Scientist: The target is a bifunctional deaminase-reductase domain protein, with the sequence: MSFHAAVFIAVSLDGFIARPDGSIDWLTERGEQAGDTGYDEFMATVDTVVLGRNTYEKVLTFGFWPYDGKQVEVLSSTLPADTDERVIVHRTLDGLVETLNDRGAQRVYADGGRVVQTFLRAGLLNELTITTVPVLLGAGIPLFGELDRDIALTHNATRTLKAGFVQSDYSIPR

The starting design is an 82-residue minibinder: GETGLEVFLKLTRRMIAGESEEALEAFVEENRSVFSEKVKEKLLRLIRFYKHNGGKFRMFTRAMYTDLSDLILKEDAERARQ

The predicted pose of the binder on its target:
């Protein structure tokens, strides 16, 4: 049995998750006004979180651990395996997938643009929840990168949040 | 002296410990010398957000933390060069 991988992420209307320098000021300036995005309900369904190195290192600067009760896997070719007792470091996608299957992971939150793109290209993503922020950035780090072919989505729902935020749910057929 | 990041981590522990909004704001003011005015304003916004809408906005709480930690680290580095 394979796991179910889900993305829950905010994006500018023109498709970026961050400015070119990684800044997310555009999101934090507006996010207070959005109201409830359903993040707590989403995370309650998740047993495992997959992060890249950059996202993992950002979390370390927070002063709290946001993943209590979750298994945390970090996909990185450069982090030492014994970096942190709270996580397991994987050098390769294949090794990560093997571990997730062996441990019986059921719902996996794939977080960070690089992890999302890696999972998408490998055909591992099942579900997308995309919150579109009402802003055009003109440039930035895209949510989705290059694909070898188009990937068709099934639209499940769209809802308007406060302050012009729009959230949509999609399934990716396997 | 303490860096901005060290003070930010202390603030975070006090927020999680449930200190009042007023106590947290006073802590920020007491430590204003390690923060730019821009950082101070963002910290006050974070405190208000956490106290008034806590767990309902965890997605944006993470975003606020990312934004703040990046800015604080940048400003700490600038101060260290002077």
């Amino acid at each position: 049995m394979s796991f179910h991988a889900a993305v829950f992420i905010a994006v500018s209307l023109d498709g970026f998750i961050a400015r070119p320098d990684g800044s997310i000021d555009w999101l934090t300036e507006r996010g207070e006004q959005a109201g409830d995005t359903g993040y707590d309900e989403f995370m309650a369904t998740v047993d495992t979180v997959v992060l890249g190195r950059n996202t993992y290192e950002k979390v370390l600067t927070f002063g709290f651990w946001p993943y209590d009760g979750k298994q945390v896997e970090v996909l990185s070719s450069t982090l030492p395996a014994d970096t942190d007792e709270r996580v397991i470091v994987h050098r390769t996608l294949d090794g990560l997938v093997e571990t997730l299957n062996d441990r019986g992971a059921q719902r996996v939150y794939a977080d960070g643009g690089r992890v999302v793109q890696t999972f998408l290209r490998a055909g591992l993503l099942n579900e997308l929840t995309i919150t579109t922020v009402p802003v055009l950035l003109g440039a930035g780090i895209p949510l989705f990168g290059e694909l070898d072919r188009d990937i068709a989505l099934t639209h499940n729902a769209t809802r308007t949040l406060k302050a012009g935020f729009v959230q949509s749910d999609y399934s990716i057929p396997r | 002296g303490e860096t901005g990041l060290e003070v930010f981590l202390k603030l975070t522990r006090r927020m999680i410990a449930g200190e009042s909004e007023e106590a947290l704001e006073a802590f920020v003011e007491e430590n204003r010398s390690v923060f730019s005015e821009k950082v101070k304003e963002k910290l006050l916004r974070l405190i208000r957000f956490y106290k008034h809408n806590g767990g309902k906005f965890r997605m944006f709480t993470r975003a606020m933390y990312t934004d703040l930690s990046d800015l604080i680290l940048k400003e700490d580095a600038e101060r260290a060069r002077q």

Colleague: Every structure and outcome here is computed rather than measured, with each effect judged by comparing predicted interfaces.

Scientist: Is binding to the target preserved, improved, or reduced following I16F in the binder's first helix?

Colleague: Preserved, according to the prediction. Isoleucine rests against the target's F64, and phenylalanine does the same. The larger aromatic side chain finds no additional partner, so the starting design remains the baseline, the best design so far.

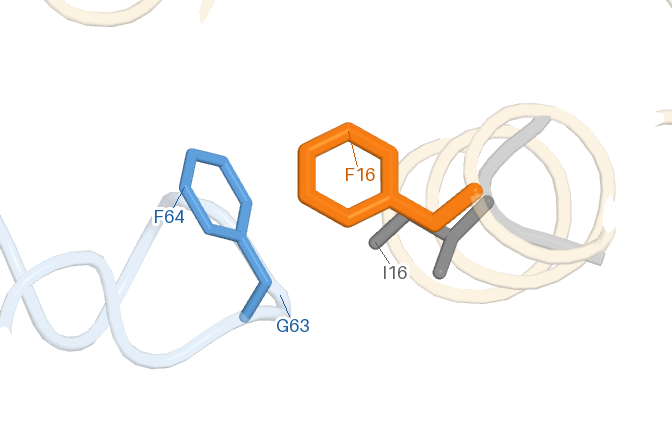
The I16F change near target residues G63 and F64, with the old side chain in gray, the new one in orange and the target's residues in blue. In every panel, a dashed line is a polar contact in that particular model; the text goes by what most predictions agree on, which may be fewer bonds.

Scientist: Is it correct to say that the K51E candidate, changed in helix 3, outperforms the baseline?

Colleague: No, predicted performance is on par. Neither lysine nor glutamate keeps in touch with the target, which probably explains why reversing the charge matters so little. The binder's R62 stops leaning on target F62, at no evident cost.

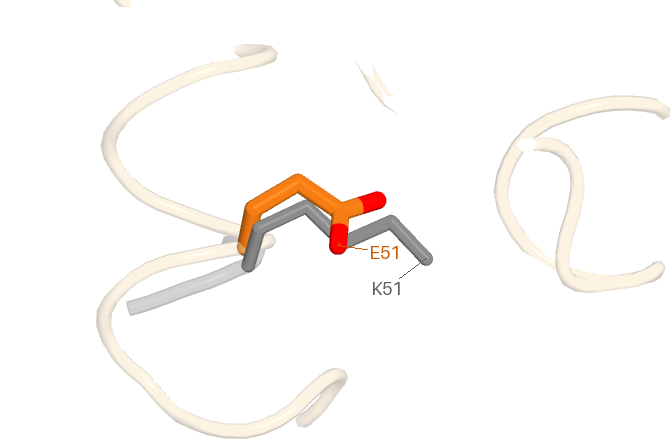
The K51E change, with no target residue near enough to be drawn.

Scientist: Can R45K, also in helix 3, be regarded as beneficial for engaging the target?

Colleague: No, it is predicted to be inconsequential. Arginine only grazes the target's E32, and lysine, though still positive, has no lasting contact. The binder's M64 also loses its packing against that glutamate. The baseline keeps R45.

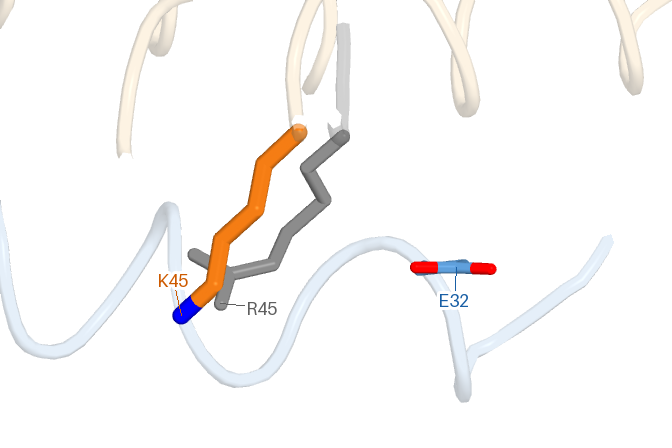
The R45K change beside target residue E32.

Scientist: Does M59K, in helix 4, preserve, improve, or reduce binding?

Colleague: Predicted binding is preserved. Methionine nestles against a largely nonpolar patch made of the target's F8, I9, A10, T37 and Y39, whereas the charged lysine merely brushes target Y39 and D40. Binder residues I16, R58 and M64 lose some packing too. The contacts don't explain why these losses are tolerated, and the change is not carried forward.

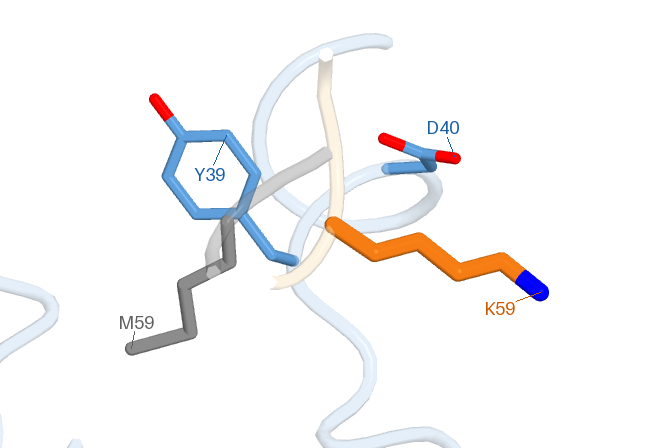
The M59K change near target Y39 and D40, with the old binder laid onto the new pose.

Scientist: Does the Y65E candidate, also changed in helix 4, outperform the baseline?

Colleague: No, it is predicted to underperform. Tyrosine lies against the target's F62 and F64, while the glutamate candidate cannot be placed on the target with confidence, so its contacts are unknown. A likely reason is that a charged carboxylate is a poor substitute for an aromatic ring beside phenylalanines. Y65 stays.

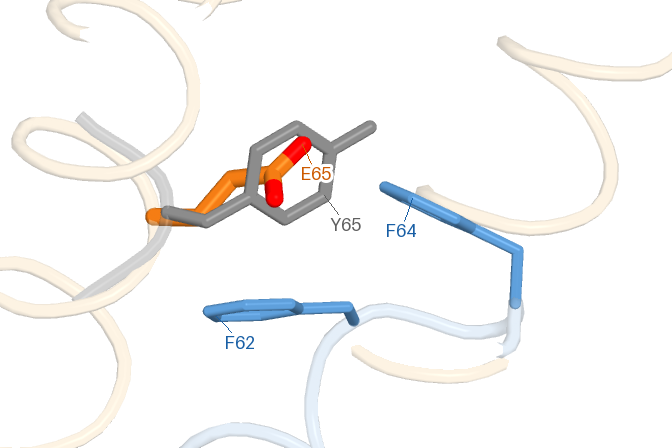
The Y65E change with target residues F62 and F64.

Scientist: Can M59L be considered beneficial for engagement?

Colleague: No, the prediction is that it is detrimental. Methionine reaches the target strand carrying F8, I9 and A10, but with leucine no reliable arrangement of the complex emerges. That leaves the cause uncertain, although being nonpolar is evidently not enough at this position. The baseline is unchanged.

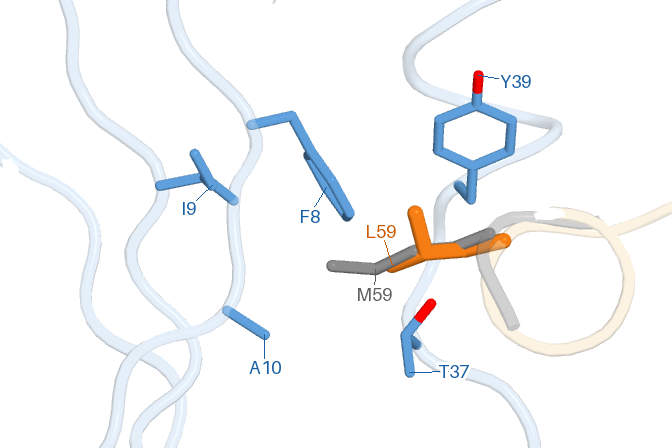
The M59L change with target residues F8, I9, A10, T37 and Y39.

Scientist: Is binding preserved, improved, or reduced after S69Y in helix 4?

Colleague: It is expected to be preserved. Serine's hydrogen bond to target T61 gives way to tyrosine packing against target K58 and T61. Elsewhere, binder R48 gains a salt bridge to target E32, binder F49 meets target G31, and binder Y65 hydrogen-bonds to the backbone of target T61. However, the binder's T12 loses its hold on the target's F62 to F64 loop. The gains and losses may cancel, and S69 stays.

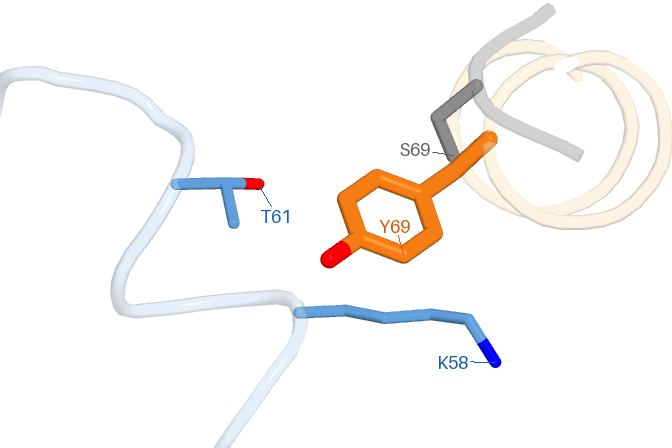
The S69Y change next to target residues K58 and T61.

Scientist: Is it correct that D67E, in the same helix, outperforms the baseline?

Colleague: Correct, it does in the prediction. Aspartate touches and hydrogen-bonds to the target's T28. Glutamate keeps both interactions and also reaches target I24 and D25, so its extra methylene plausibly gives a better fit with the same charge. Binder R45 gains a hydrogen bond to the backbone of target E29, while binder M64 slips off target E32. This candidate becomes the baseline.

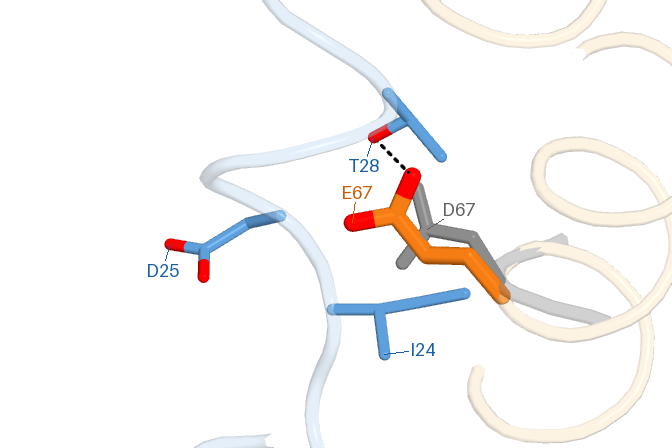
The D67E change with target residues I24, D25 and T28.

Scientist: Can I16R, back in helix 1, be regarded as beneficial?

Colleague: Yes, it is predicted to be beneficial. Both side chains lie against the target's F64, so the contacts alone don't account for the gain. Arginine's positive guanidinium group can interact favorably with an aromatic ring, which might distinguish it from both isoleucine and phenylalanine. The baseline now carries D67E and I16R.

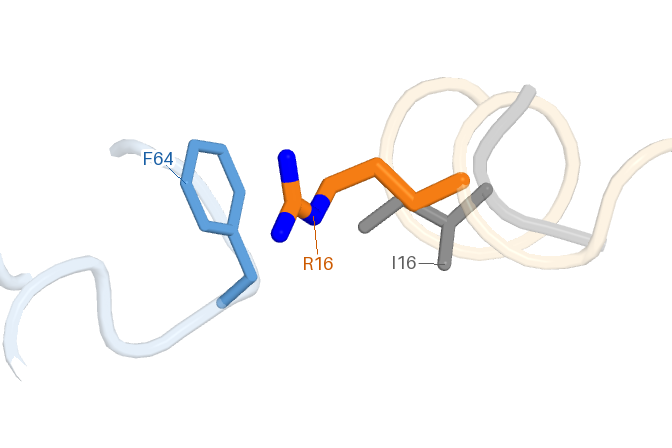
The I16R change beside target residue F64.

Scientist: Following F60N in helix 4, is binding preserved, improved, or reduced?

Colleague: Preserved, as modelled. Phenylalanine spreads across the target's L27, G31, A34, T37 and F165, whereas asparagine makes a hydrogen bond to the backbone of target G31. The backbones of binder F57 and R58 also gain hydrogen bonds to target D40, though binder A63 and M64 lose contact with target L27 and T28, respectively. The new polar bonds may offset the lost packing. The baseline keeps F60.

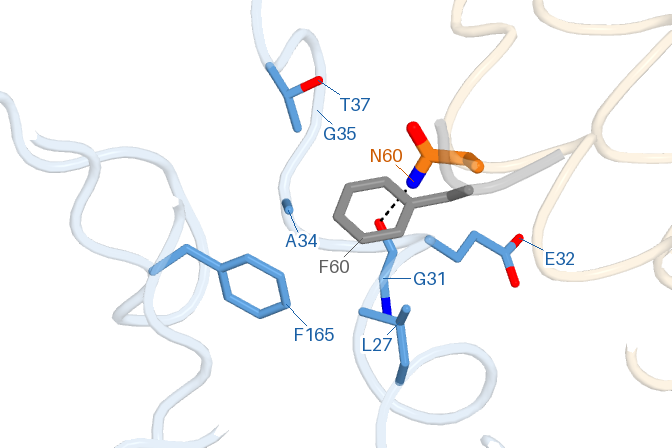
The F60N change among target residues including L27, G31, A34, T37 and F165.

Scientist: Would it be correct to say that the M59P candidate outperforms the baseline?

Colleague: No, its predicted binding is weaker. In this baseline, methionine touches the target's F8, T37 and Y39, and proline retains only Y39. Binder R45 and M64 also lose packing against target E29 and T28, respectively. Since lysine gives up packing without a penalty, proline's rigid backbone and missing amide hydrogen may be the trouble in this helix. M59 stays.

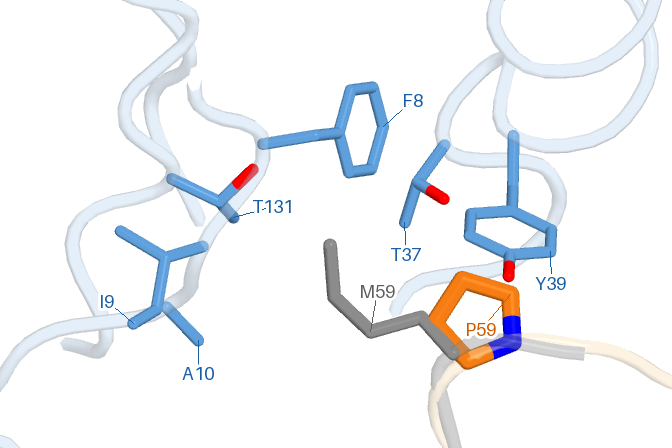
The M59P change with target residues F8, I9, A10, T37, Y39 and T131.

Scientist: Is F60G beneficial for engaging the target?

Colleague: No, it is predicted to be strongly detrimental. The ring's contacts, from target L27 across to F165, vanish, and glycine holds on to nothing in their place. Binder R62 gains a hydrogen bond to target Y109 and binder D70 settles against target K58, but that is not enough. Unlike asparagine, glycine has no side chain to offer a substitute bond, and it may also loosen the helix. The change is dropped.

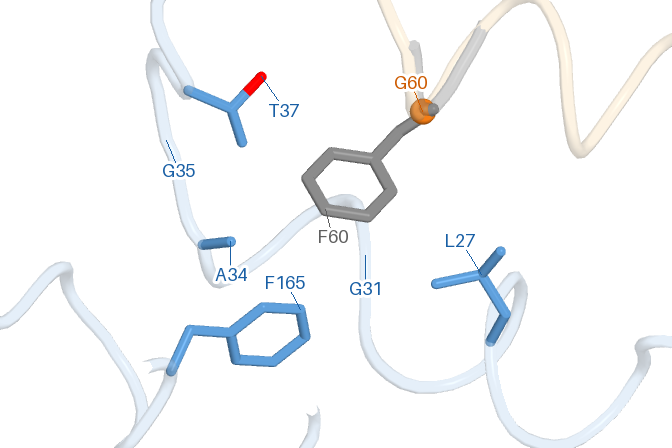
The F60G change with target residues L27, G31, A34, G35, T37 and F165.

Scientist: Does A63V, a turn further along helix 4, preserve, improve, or reduce binding?

Colleague: It reduces predicted binding. Alanine touches the target's L27, and valine adds target T28, while binder T12 gains contact with target G63 and F64. Meanwhile, binder F60 parts from target F165. The branched valine may crowd this spot, and it generally suits a helix less well than alanine does. A63 stays.

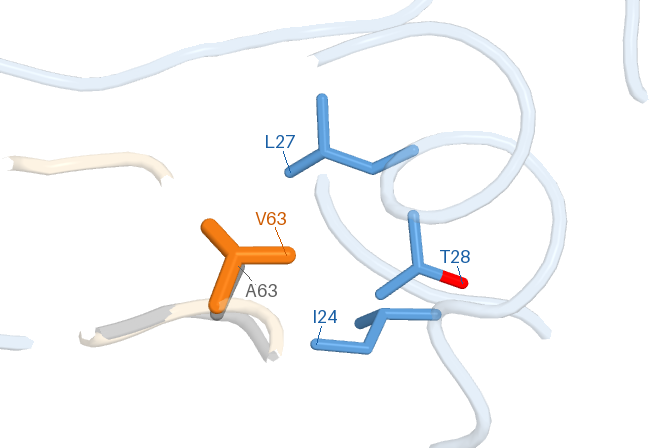
The A63V change near target residues I24, L27 and T28.

Scientist: Does the D70W candidate, changed later in that helix, outperform the baseline?

Colleague: No, it is expected to underperform. Aspartate forms a salt bridge with the target's K58, whereas tryptophan lies against target D21 and S23. Packing a bulky ring against those small polar residues probably fails to repay the lost charge pairing. The baseline keeps D70.

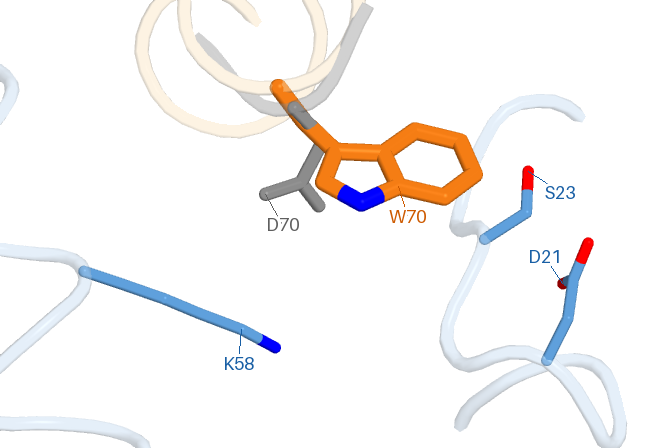
The D70W change with target residues D21, S23 and K58.

Scientist: Can L9Q, in helix 1, be regarded as beneficial for engagement?

Colleague: Yes, and the predicted benefit is large. Leucine sits against the target's T61 and G63. Glutamine keeps that packing and adds hydrogen bonds to the backbone of target L60 and T61. Its amide likely satisfies backbone groups exposed where a target helix ends, which leucine cannot do. Nearby, binder L5 meets target T61, binder T12 rests on target F64, and binder R13 hydrogen-bonds to the backbone of target G63. L9Q joins the baseline.

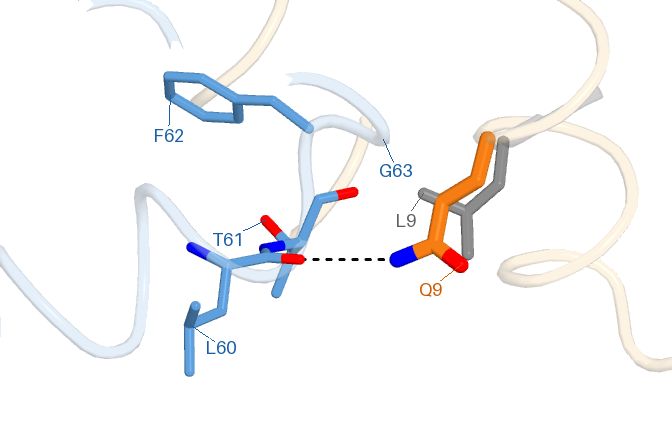
The L9Q change with target residues L60, T61, F62 and G63.

Scientist: Is binding preserved, improved, or reduced following M59F?

Colleague: The prediction has it preserved. Phenylalanine covers the target's F8, I9, A10 and Y39 as methionine does, missing only target T37. The ring appears to be a comparable partner for this patch, and the baseline keeps methionine.

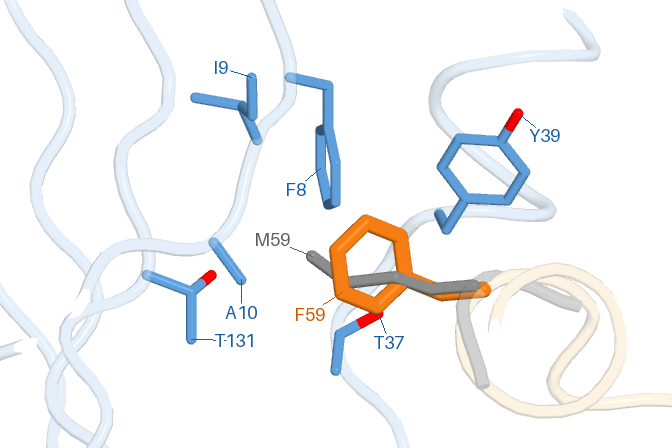
The M59F change with target residues F8, I9, A10, T37, Y39 and T131.

Scientist: Which design is best overall?

Colleague: The candidate carrying L9Q, I16R and D67E, which has a confidently modelled interface and is predicted to bind far better than the start. Its sequence is: GETGLEVFQKLTRRMRAGESEEALEAFVEENRSVFSEKVKEKLLRLIRFYKHNGGKFRMFTRAMYTELSDLILKEDAERARQ

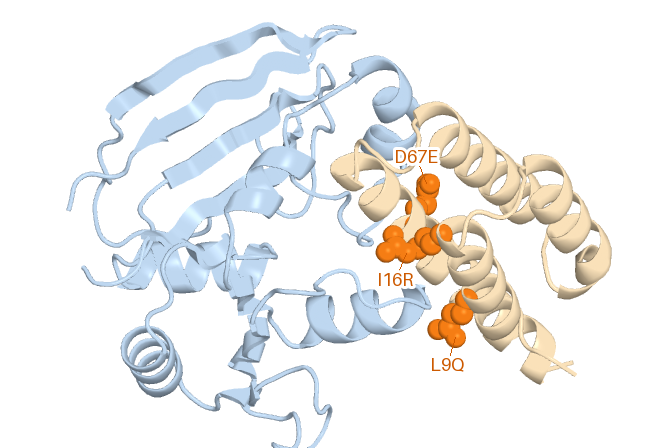
The whole final complex, with the target in pale blue, the binder in pale orange and the side chains that differ from the start as orange spheres.

Scientist: What does this target want from a binder?

Colleague: The predictions favor an interface built on helix 4, with helix 1 holding the target's L60 to F64 stretch. In helix 1, they favor glutamine at position 9 to bond with the target's backbone, and arginine at 16 against target F64.

In helix 4, they favor a small alanine at 63 beside target L27, an aromatic ring at 65 against target F62 and F64, glutamate's reach at 67 toward target T28, and an acidic side chain at 70 opposite target K58. Binder position 60 takes either phenylalanine for packing or asparagine for a hydrogen bond. At binder position 59, methionine and phenylalanine both cover the patch around target F8 and Y39, though lysine is tolerated too.

The predictions argue most strongly against glycine at binder position 60, and also against leucine or proline at 59, valine at 63, glutamate at 65 and tryptophan at 70. Added bulk alone brings no predicted gain, and each favored change keeps its existing target partners while offering them a different reach or chemistry.